# Interface mutations in a nanobody designed against the toxin of a toxin-antitoxin system

The starting design is a nanobody (VHH) modelled against the toxin component of a toxin-antitoxin system. Its CDR1 and CDR2 lie along a target strand and the loop before it, while CDR3 reaches between that strand and a target helix. All structures here are computed, and every effect on binding is a judgement drawn from the predicted interface, not a measurement.

Target sequence: MTFDWNNEKNIMLKRDRNISFERIIIAIEQDSLLDILEHPNKEKYPNQILLLIEIDRYVYVVPCVLENDVCFLKTIFPSRKYTAKYLDFKGEENEY

Starting nanobody: EVQLVESGGGVVQPGGSLRLSCAASGFLVSRKTMYWYRQAAGIERELIASISVGGRTRYVDSVKGRFTISRDNSENTMYLQMNSLRAEDTGLYYCAAPGPGFYEPSDSDYWGQGTLVTVSS

This is the structural model for those sequences.
């Protein structure tokens, strides 16, 4: 699997969210991929997936399109709900 | 249809070992983070170990160094090797996997029926 992305989007992610697509690649290489979720409407969106990535004990969601073994990364956003679901281990309690 | 079936539970003396298996169908164990939980009588089910898609493992402190989670992708099966068993490890052991969510996490997950581990002298 190879990865690609829009360079202008990557610049915006670094500026606005202090994260980058390169950081996602590093995390995947460090075994931090938690799940690969497929879009439920496969008829209309057959190649859309989400990568769930752990970085610094938090889950980031990476929507992407997978075609011909190329995964095009669209954006990166943190998720409190996915963090709770995947990383709610003893001793890692969420506040609220 | 997704199914998880645990096996390998039994009666063992303190200090003994068991290997639990979780055979999966309806999805590939290589494509989901998977979990082992246990439930002692009168206590809520607790998460004890996980293995990510990339192979990163995590354990609660009470089992670290004694339990090892692993998987065999060719058999589509996850394992829990339990060594140096103690009386407090007695309980019903479940494997679990996250349910299907895309825009939001699913409210439900996949669970097996459990396999009983009894550690007694």
């Amino acid at each position: 699997m190879t990865f690609d992305w829009n360079n202008e989007k990557n610049i915006m992610l670094k500026r606005d969210r202090n994260i980058s697509f390169e950081r996602i690649i590093i995390a995947i290489e460090q075994d931090s991929l938690l799940d690969i979720l497929e879009h439920p409407n496969k008829e209309k969106y057959p190649n859309q997936i989400l990568l769930l990535i752990e970085i610094d004990r938090y889950v980031y969601v990476v929507p992407c399109v997978l075609e011909n073994d190329v995964c095009f990364l669209k954006t990166i956003f943190p998720s409190r709900k996915y963090t709770a679901k995947y990383l709610d281990f003893k001793g890692e309690e969420n506040e609220y | 249809e997704v199914q998880l079936v645990e096996s390998g539970g039994g009666v063992v003396q303190p200090g003994g070992s068991l290997r639990l298996s979780c055979a999966a169908s309806g999805f590939l164990v290589s494509r989901k983070t998977m979990y082992w939980y246990r439930q002692a009588a009168g206590i809520e089910r607790e998460l004890i170990a996980s293995i990510s898609v990339g192979g990163r493992t995590r354990y609660v402190d009470s089992v670290k160094g004694r339990f090892t989670i692993s998987r065999d992708n060719s058999e589509n099966t996850m394992y829990l090797q339990m060594n140096s068993l103690r009386a407090e490890d007695t309980g019903l052991y479940y494997c679990a996997a996250p349910g299907p969510g895309f825009y939001e996490p699913s409210d439900s997950d996949y669970w097996g029926q459990g396999t009983l581990v009894t550690v007694s002298s």

Numbering is sequential along each chain and follows no antibody scheme. Binder Lys32 forms a salt bridge with Asp35 of the target strand, and binder Glu104 and Asp109 pair with Lys81 and Lys85 of the helix. The nanobody framework covers target Phe89. Each mutant is made from, and compared with, the best design so far, called the parent.

## The target helix and the CDR2 flank

S106R replaces a CDR3 serine whose backbone hydrogen-bonds to target Lys85. Predicted affinity falls, and the starting design remains the parent. The mutant cannot be placed on the target with confidence, so its contacts are unknown. A long cationic side chain may be unwelcome beside a helix that already presents lysines.

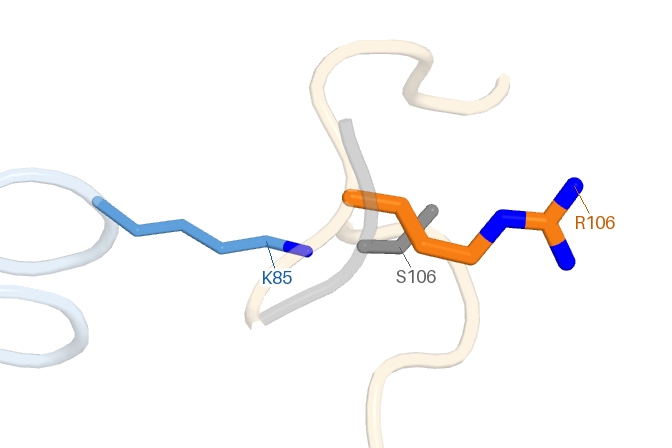
S106R is shown with target Lys85, with the old side chain in gray, the new one in orange and the target in blue. Throughout, dashed lines are the polar contacts of just the one model drawn; the text counts only contacts that most of the models share.

S52D+R56F+P98T alters CDR2 and CDR3 together. In the parent, Ser52 hydrogen-bonds to the backbone of target Asp31 and rests on Leu34. Binder Arg56 contacts target Gln30, Asp31 and Ser32 and forms a salt bridge with Glu54, while binder Pro98 lies against target Tyr86. Predicted binding is improved, and this mutant becomes the parent.

Asp52 keeps only the contact with target Leu34, and Phe56 lies against target Glu93 and Asn94. Thr98 hydrogen-bonds to target Asp35 and Tyr86 and touches Leu37 and Lys85. CDR1 also gains contacts with target Ile36, although some backbone pairing with Leu33 and Leu34 is lost. The new hydroxyl at position 98 is a plausible contributor, but this comparison cannot separate the mutations.

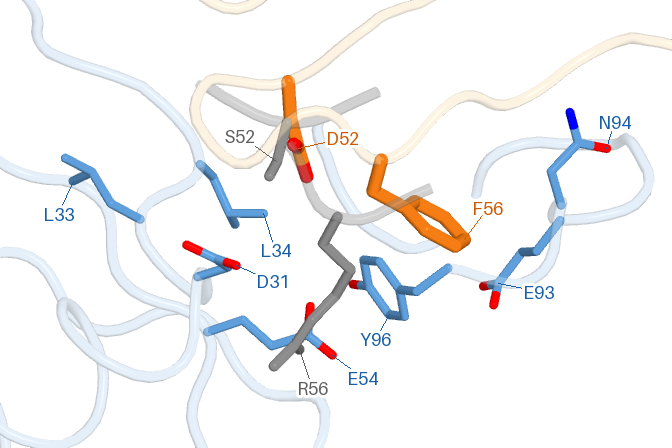
R56F and S52D are shown with target Asp31, Leu34, Glu54, Glu93 and Asn94.

F56R returns arginine to the position where the parent's phenylalanine meets target Glu93 and Asn94. Predicted affinity rises, giving a new parent that carries S52D+P98T. Arg56 regains its salt bridge with target Glu54 and leans on Tyr96. A cation probably suits this acidic region better than an aromatic ring, which suggests that the preceding gain comes in spite of R56F.

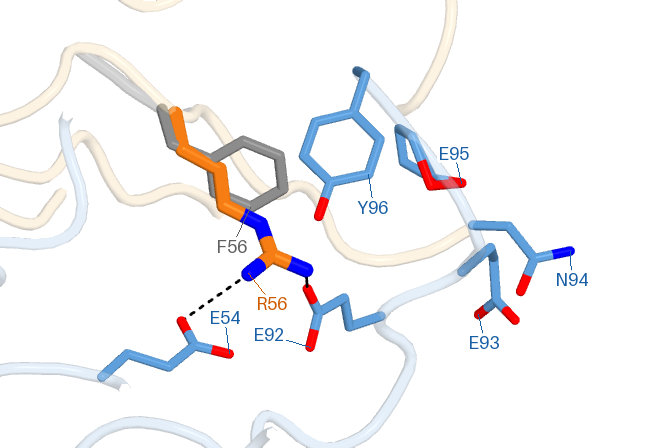
F56R is shown with target Glu54 and the segment from Glu92 to Tyr96.

## CDR3 between strand and helix

E104S shortens a glutamate that lies against target Lys81, forms a salt bridge with it and makes a backbone hydrogen bond to Tyr82. Predicted binding is reduced, and Glu104 is retained. The serine only grazes target Tyr82. Neighbouring CDR3 residues find new contacts, but binder Thr98 loses those with target Leu37 and Tyr86. Removing the charge pair probably loosens the loop's hold on the helix.

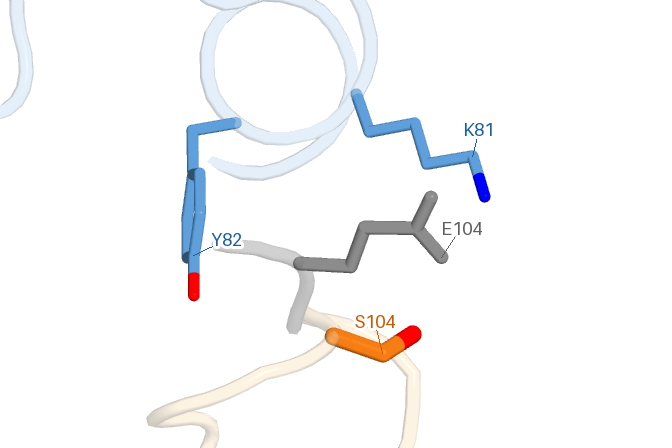
E104S is shown beside target Lys81 and Tyr82.

T98F puts an aromatic ring in place of the threonine that hydrogen-bonds to target Asp35 and Tyr86 and touches Leu37. Predicted affinity falls sharply, so the parent stands. No reliable complex emerges. Phenylalanine cannot make the hydroxyl's hydrogen bonds and is probably too large for the space between strand and helix.

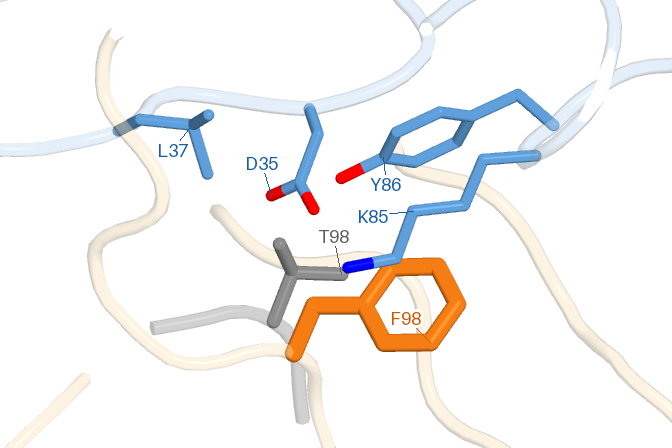
T98F is shown among target Asp35, Leu37, Lys85 and Tyr86.

K32V+F102Y+E104L combines a CDR1 mutation with changes in CDR3. Binder Lys32 pairs with target Asp35 and hydrogen-bonds to the Ile36 backbone. Binder Phe102 sits against target His39, Pro40, Leu50 and Pro63, and binder Glu104 pairs with target Lys81; both also make backbone hydrogen bonds to target Tyr82. Predicted binding is greatly reduced, and none of the mutations is kept. The mutant's placement is uncertain. Losing salt bridges to both strand and helix is a likely cost, though the added tyrosine hydroxyl could also contribute.

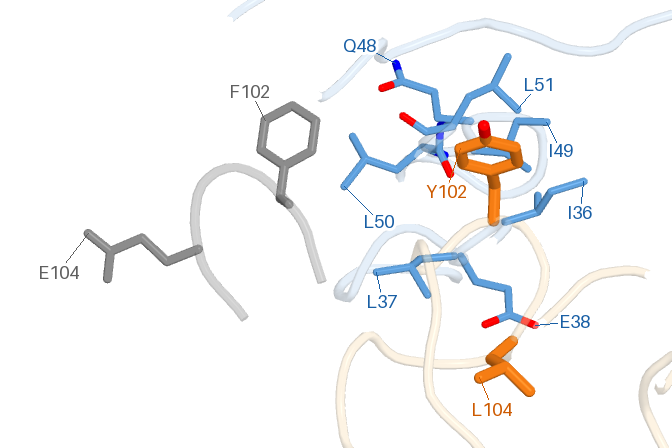
F102Y and E104L are shown with the mutant laid onto the parent's pose, near target Ile36 to Glu38 and Gln48 to Leu51.

P100E exchanges a proline resting on target Pro40 for glutamate. Predicted affinity falls, and the proline stays. The new carboxylate lies close to target Glu38, binder Gly101 loses its backbone pairing with that residue, and binder Lys32 loses its bond to target Ile36. Charge repulsion is a likely cause, perhaps compounded by a more flexible loop.

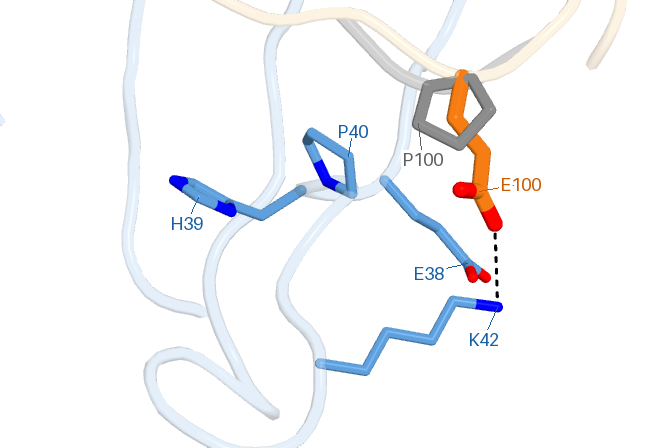
P100E is shown with target Glu38, His39, Pro40 and Lys42.

T98P restores the starting proline in place of the threonine that contacts target Asp35, Leu37 and Tyr86. Predicted binding is reduced, so Thr98 is carried forward. Pro98 touches only target Tyr86. CDR2 recovers some of its original contacts, but CDR1 loses its hydrogen bonds to target Ile36. This reversion isolates a benefit of threonine, probably through a polar link to the strand that proline cannot supply.

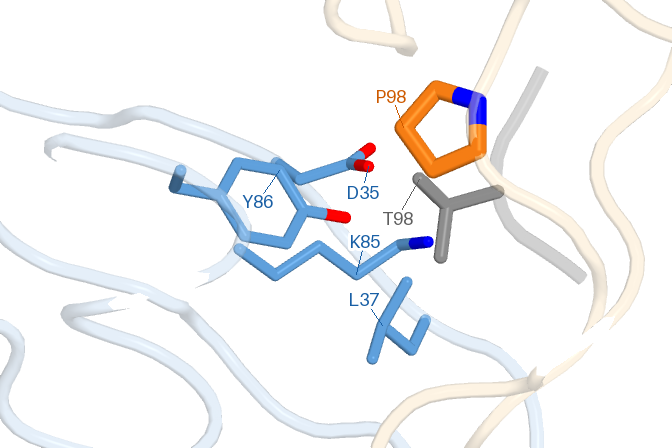
T98P is shown with target Asp35, Leu37, Lys85 and Tyr86.

T98I keeps the branched shape of the same threonine but replaces the hydroxyl, the partner of target Asp35 and Tyr86, with an ethyl group. Predicted affinity falls steeply, and the parent is kept. The complex is too uncertain to assign contacts. Branching alone appears insufficient. Since compact proline costs less than isoleucine or phenylalanine, the site seems to penalize added nonpolar bulk as well as loss of the hydroxyl.

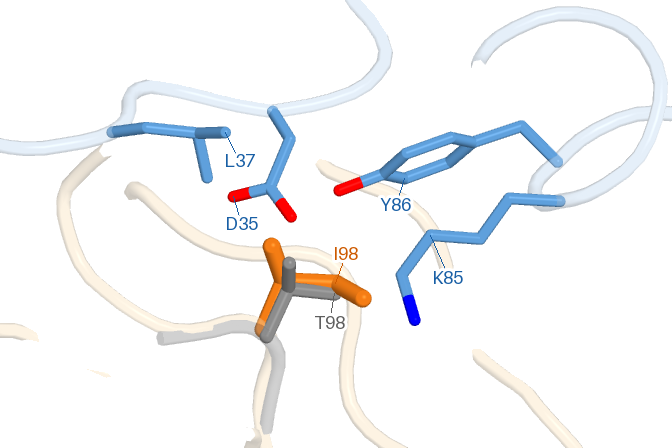
T98I is shown with the mutant laid onto the parent's pose, among target Asp35, Leu37, Lys85 and Tyr86.

P105Y replaces a proline lying against Lys81, Tyr82 and Lys85 of the target helix. Predicted affinity rises, and the mutant becomes the parent. Tyr105 reaches target Pro40 and makes a backbone hydrogen bond to Tyr82. The loop rearranges around it: binder Phe102 gives up target Leu50, Pro63 and Tyr82, binder Tyr103 takes over the Pro63 contact, and binder Glu104 gains contact with target Phe77 and a backbone bond to Lys81. The benefit may come both from the aromatic ring and from releasing the backbone constraint of proline.

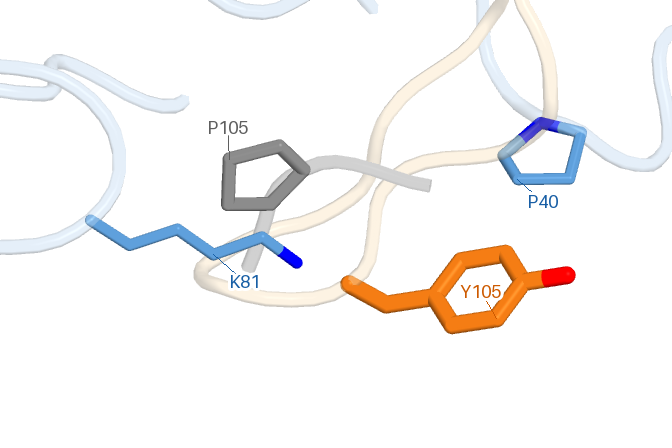
P105Y is shown with the old binder laid onto the new pose, beside target Pro40 and Lys81.

## CDR1 and the target strand

T33I alters a threonine that hydrogen-bonds to the backbone of target Leu34, makes a backbone bond to Asp35, and lies against Asp35 and Tyr86. Predicted binding is improved, and Ile33 joins the parent. It gives up the Leu34 bond but keeps the other contacts. Elsewhere, binder Arg56 gains hydrogen bonds to the backbone of target Gln30 and Asp31, while binder Pro100 and Tyr110 lose contact with target Glu38. Fuller nonpolar packing against target Tyr86 may explain the gain. The same substitution thus has opposite predicted effects at binder positions 33 and 98, although both border the same target residues.

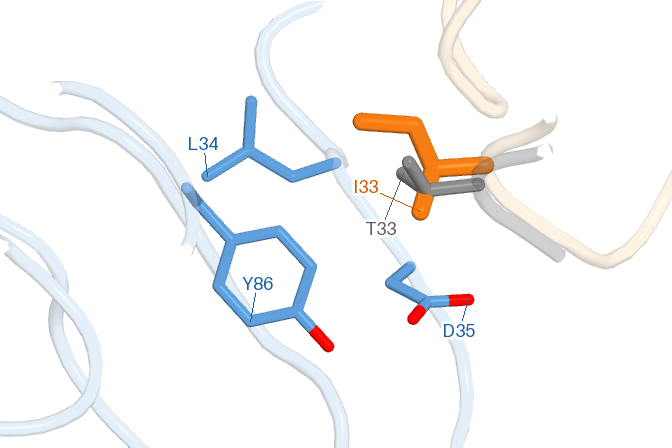
T33I is shown with target Leu34, Asp35 and Tyr86.

I33N+T98W+Y105I changes both of those neighbours of target Asp35 and Tyr86, along with the tyrosine that contacts target Pro40 and Tyr82. A large fall in predicted affinity leaves the parent in place. No dependable pose is obtained. Tryptophan at position 98 would fit the earlier intolerance of bulk there, but its effect cannot be separated from those of the other mutations.

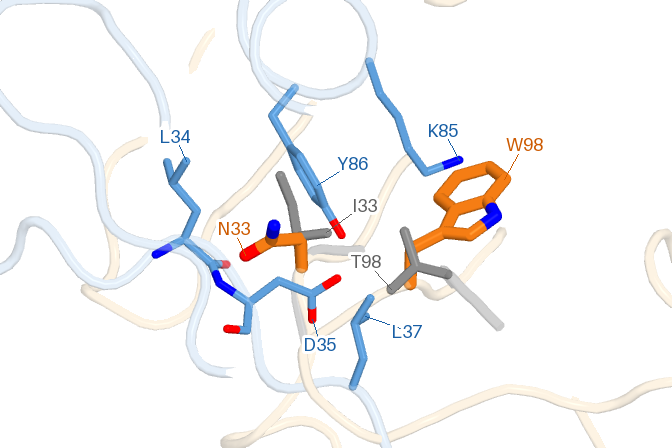
T98W and I33N are shown with the mutant laid onto the parent's pose, near target Leu34, Asp35, Leu37, Lys85 and Tyr86.

R31I replaces an arginine that rests on target Ile36 and pairs with it backbone to backbone. Predicted binding is essentially unchanged, and the parent keeps Arg31. Isoleucine makes the same contacts, suggesting that this position works through its main chain and general packing, with little need for a charge.

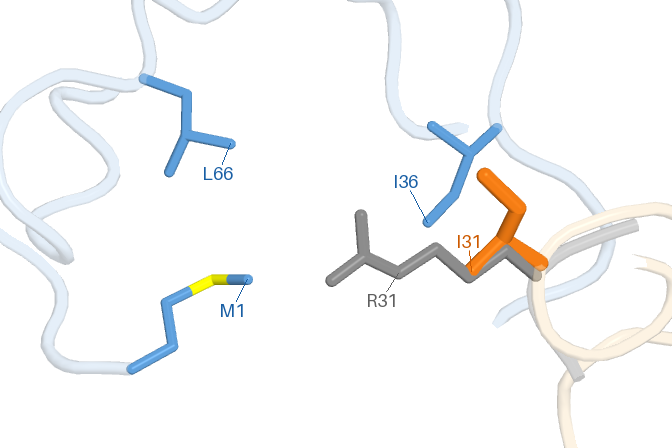
R31I is shown with target Met1, Ile36 and Leu66.

K32I places isoleucine at the adjacent position, where lysine forms the salt bridge with target Asp35 and hydrogen-bonds to the Ile36 backbone. Predicted binding is strongly reduced, and Lys32 stays. The mutant has no well-defined position on the target. Isoleucine can make neither side-chain interaction, so the lysine amino group appears to be an anchor. Its loss may also account for much of the effect of K32V+F102Y+E104L.

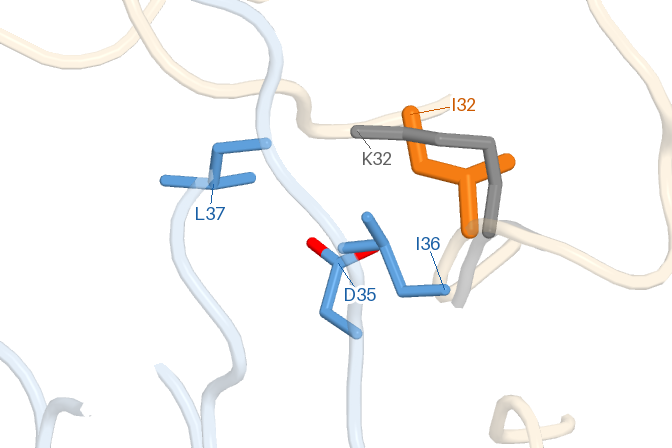
K32I is shown with the mutant laid onto the parent's pose, beside target Asp35, Ile36 and Leu37.

## The surface around target Tyr82

Y103M substitutes a tyrosine that lies on target Pro63 and Phe77 and makes a backbone hydrogen bond to Tyr82. Predicted affinity stays about level, and the mutation is not adopted. Methionine reproduces these contacts, so the patch seems to accept a sizeable hydrophobic side chain without requiring a ring or hydroxyl.

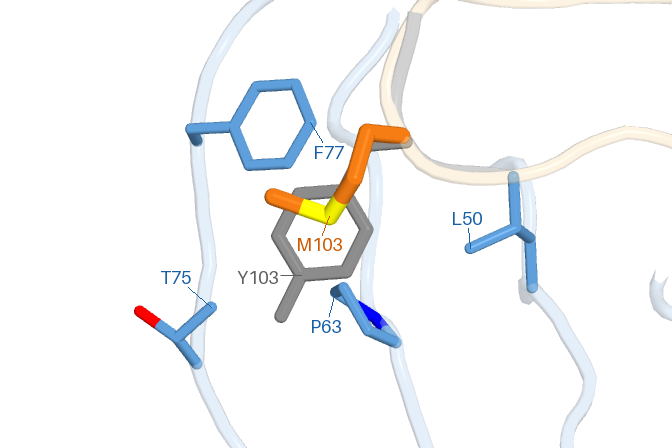
Y103M is shown with target Leu50, Pro63, Thr75 and Phe77.

Y35H+G101S+S106Y alters a tyrosine that only brushes target Lys85 and Tyr86, a glycine paired with the backbone of target Glu38, and a serine resting on target Tyr82. Predicted affinity falls markedly, and the parent is retained. Without a trustworthy pose, contacts cannot explain the result. A side chain at binder position 101 could disturb the backbone pairing, or a ring at 106 could crowd the helix, but none of these mutations is tested alone.

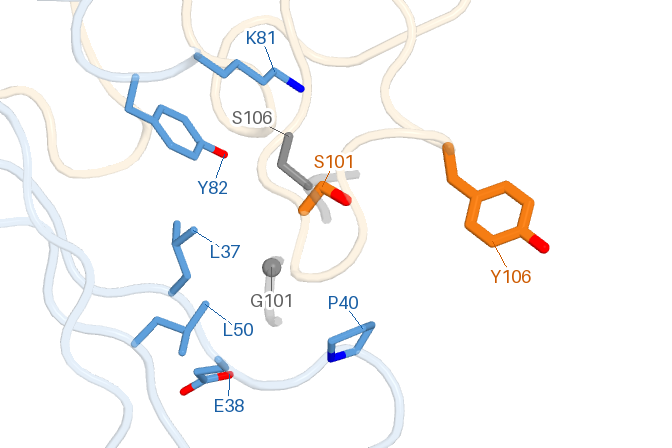
G101S and S106Y are shown with target Leu37, Glu38, Pro40, Leu50, Lys81 and Tyr82.

## The whole interface

The best design is T33I+S52D+P98T+P105Y. Its predicted binding is greatly improved over that of the starting design, and its interface is modelled with confidence.

Final nanobody: EVQLVESGGGVVQPGGSLRLSCAASGFLVSRKIMYWYRQAAGIERELIASIDVGGRTRYVDSVKGRFTISRDNSENTMYLQMNSLRAEDTGLYYCAATGPGFYEYSDSDYWGQGTLVTVSS

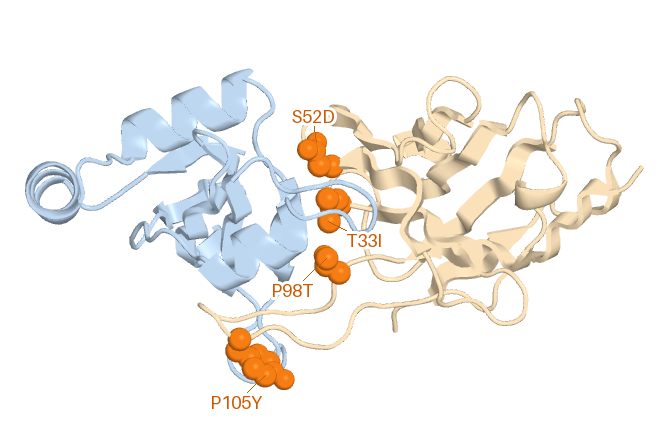
The final complex is shown with the target in pale blue, the binder in pale orange and the side chains that differ from the start as orange spheres.

The predictions favor a binder built around target Asp35 and Tyr86. On the binder, this means lysine at 32 for the salt bridge, a small hydroxyl-bearing threonine at 98, and nonpolar isoleucine at 33. Backbone pairing from binder positions 31, 53, 54 and 101 extends the hold along the strand, and the framework covers target Phe89. Arginine is preferred to phenylalanine at binder position 56, while the contribution of binder Asp52 remains unresolved.

In CDR3, the predictions favor proline at 100 and tyrosine at 105 against target Pro40, with glutamate at 104 near the start of the helix. Binder positions 31 and 103 allow some freedom, accepting isoleucine and methionine respectively. The changes predicted to weaken binding, and so best avoided, are nonpolar replacements at 32 or 98, an acid at 100 beside target Glu38, serine at 104, and arginine at 106 beside the lysine-bearing helix.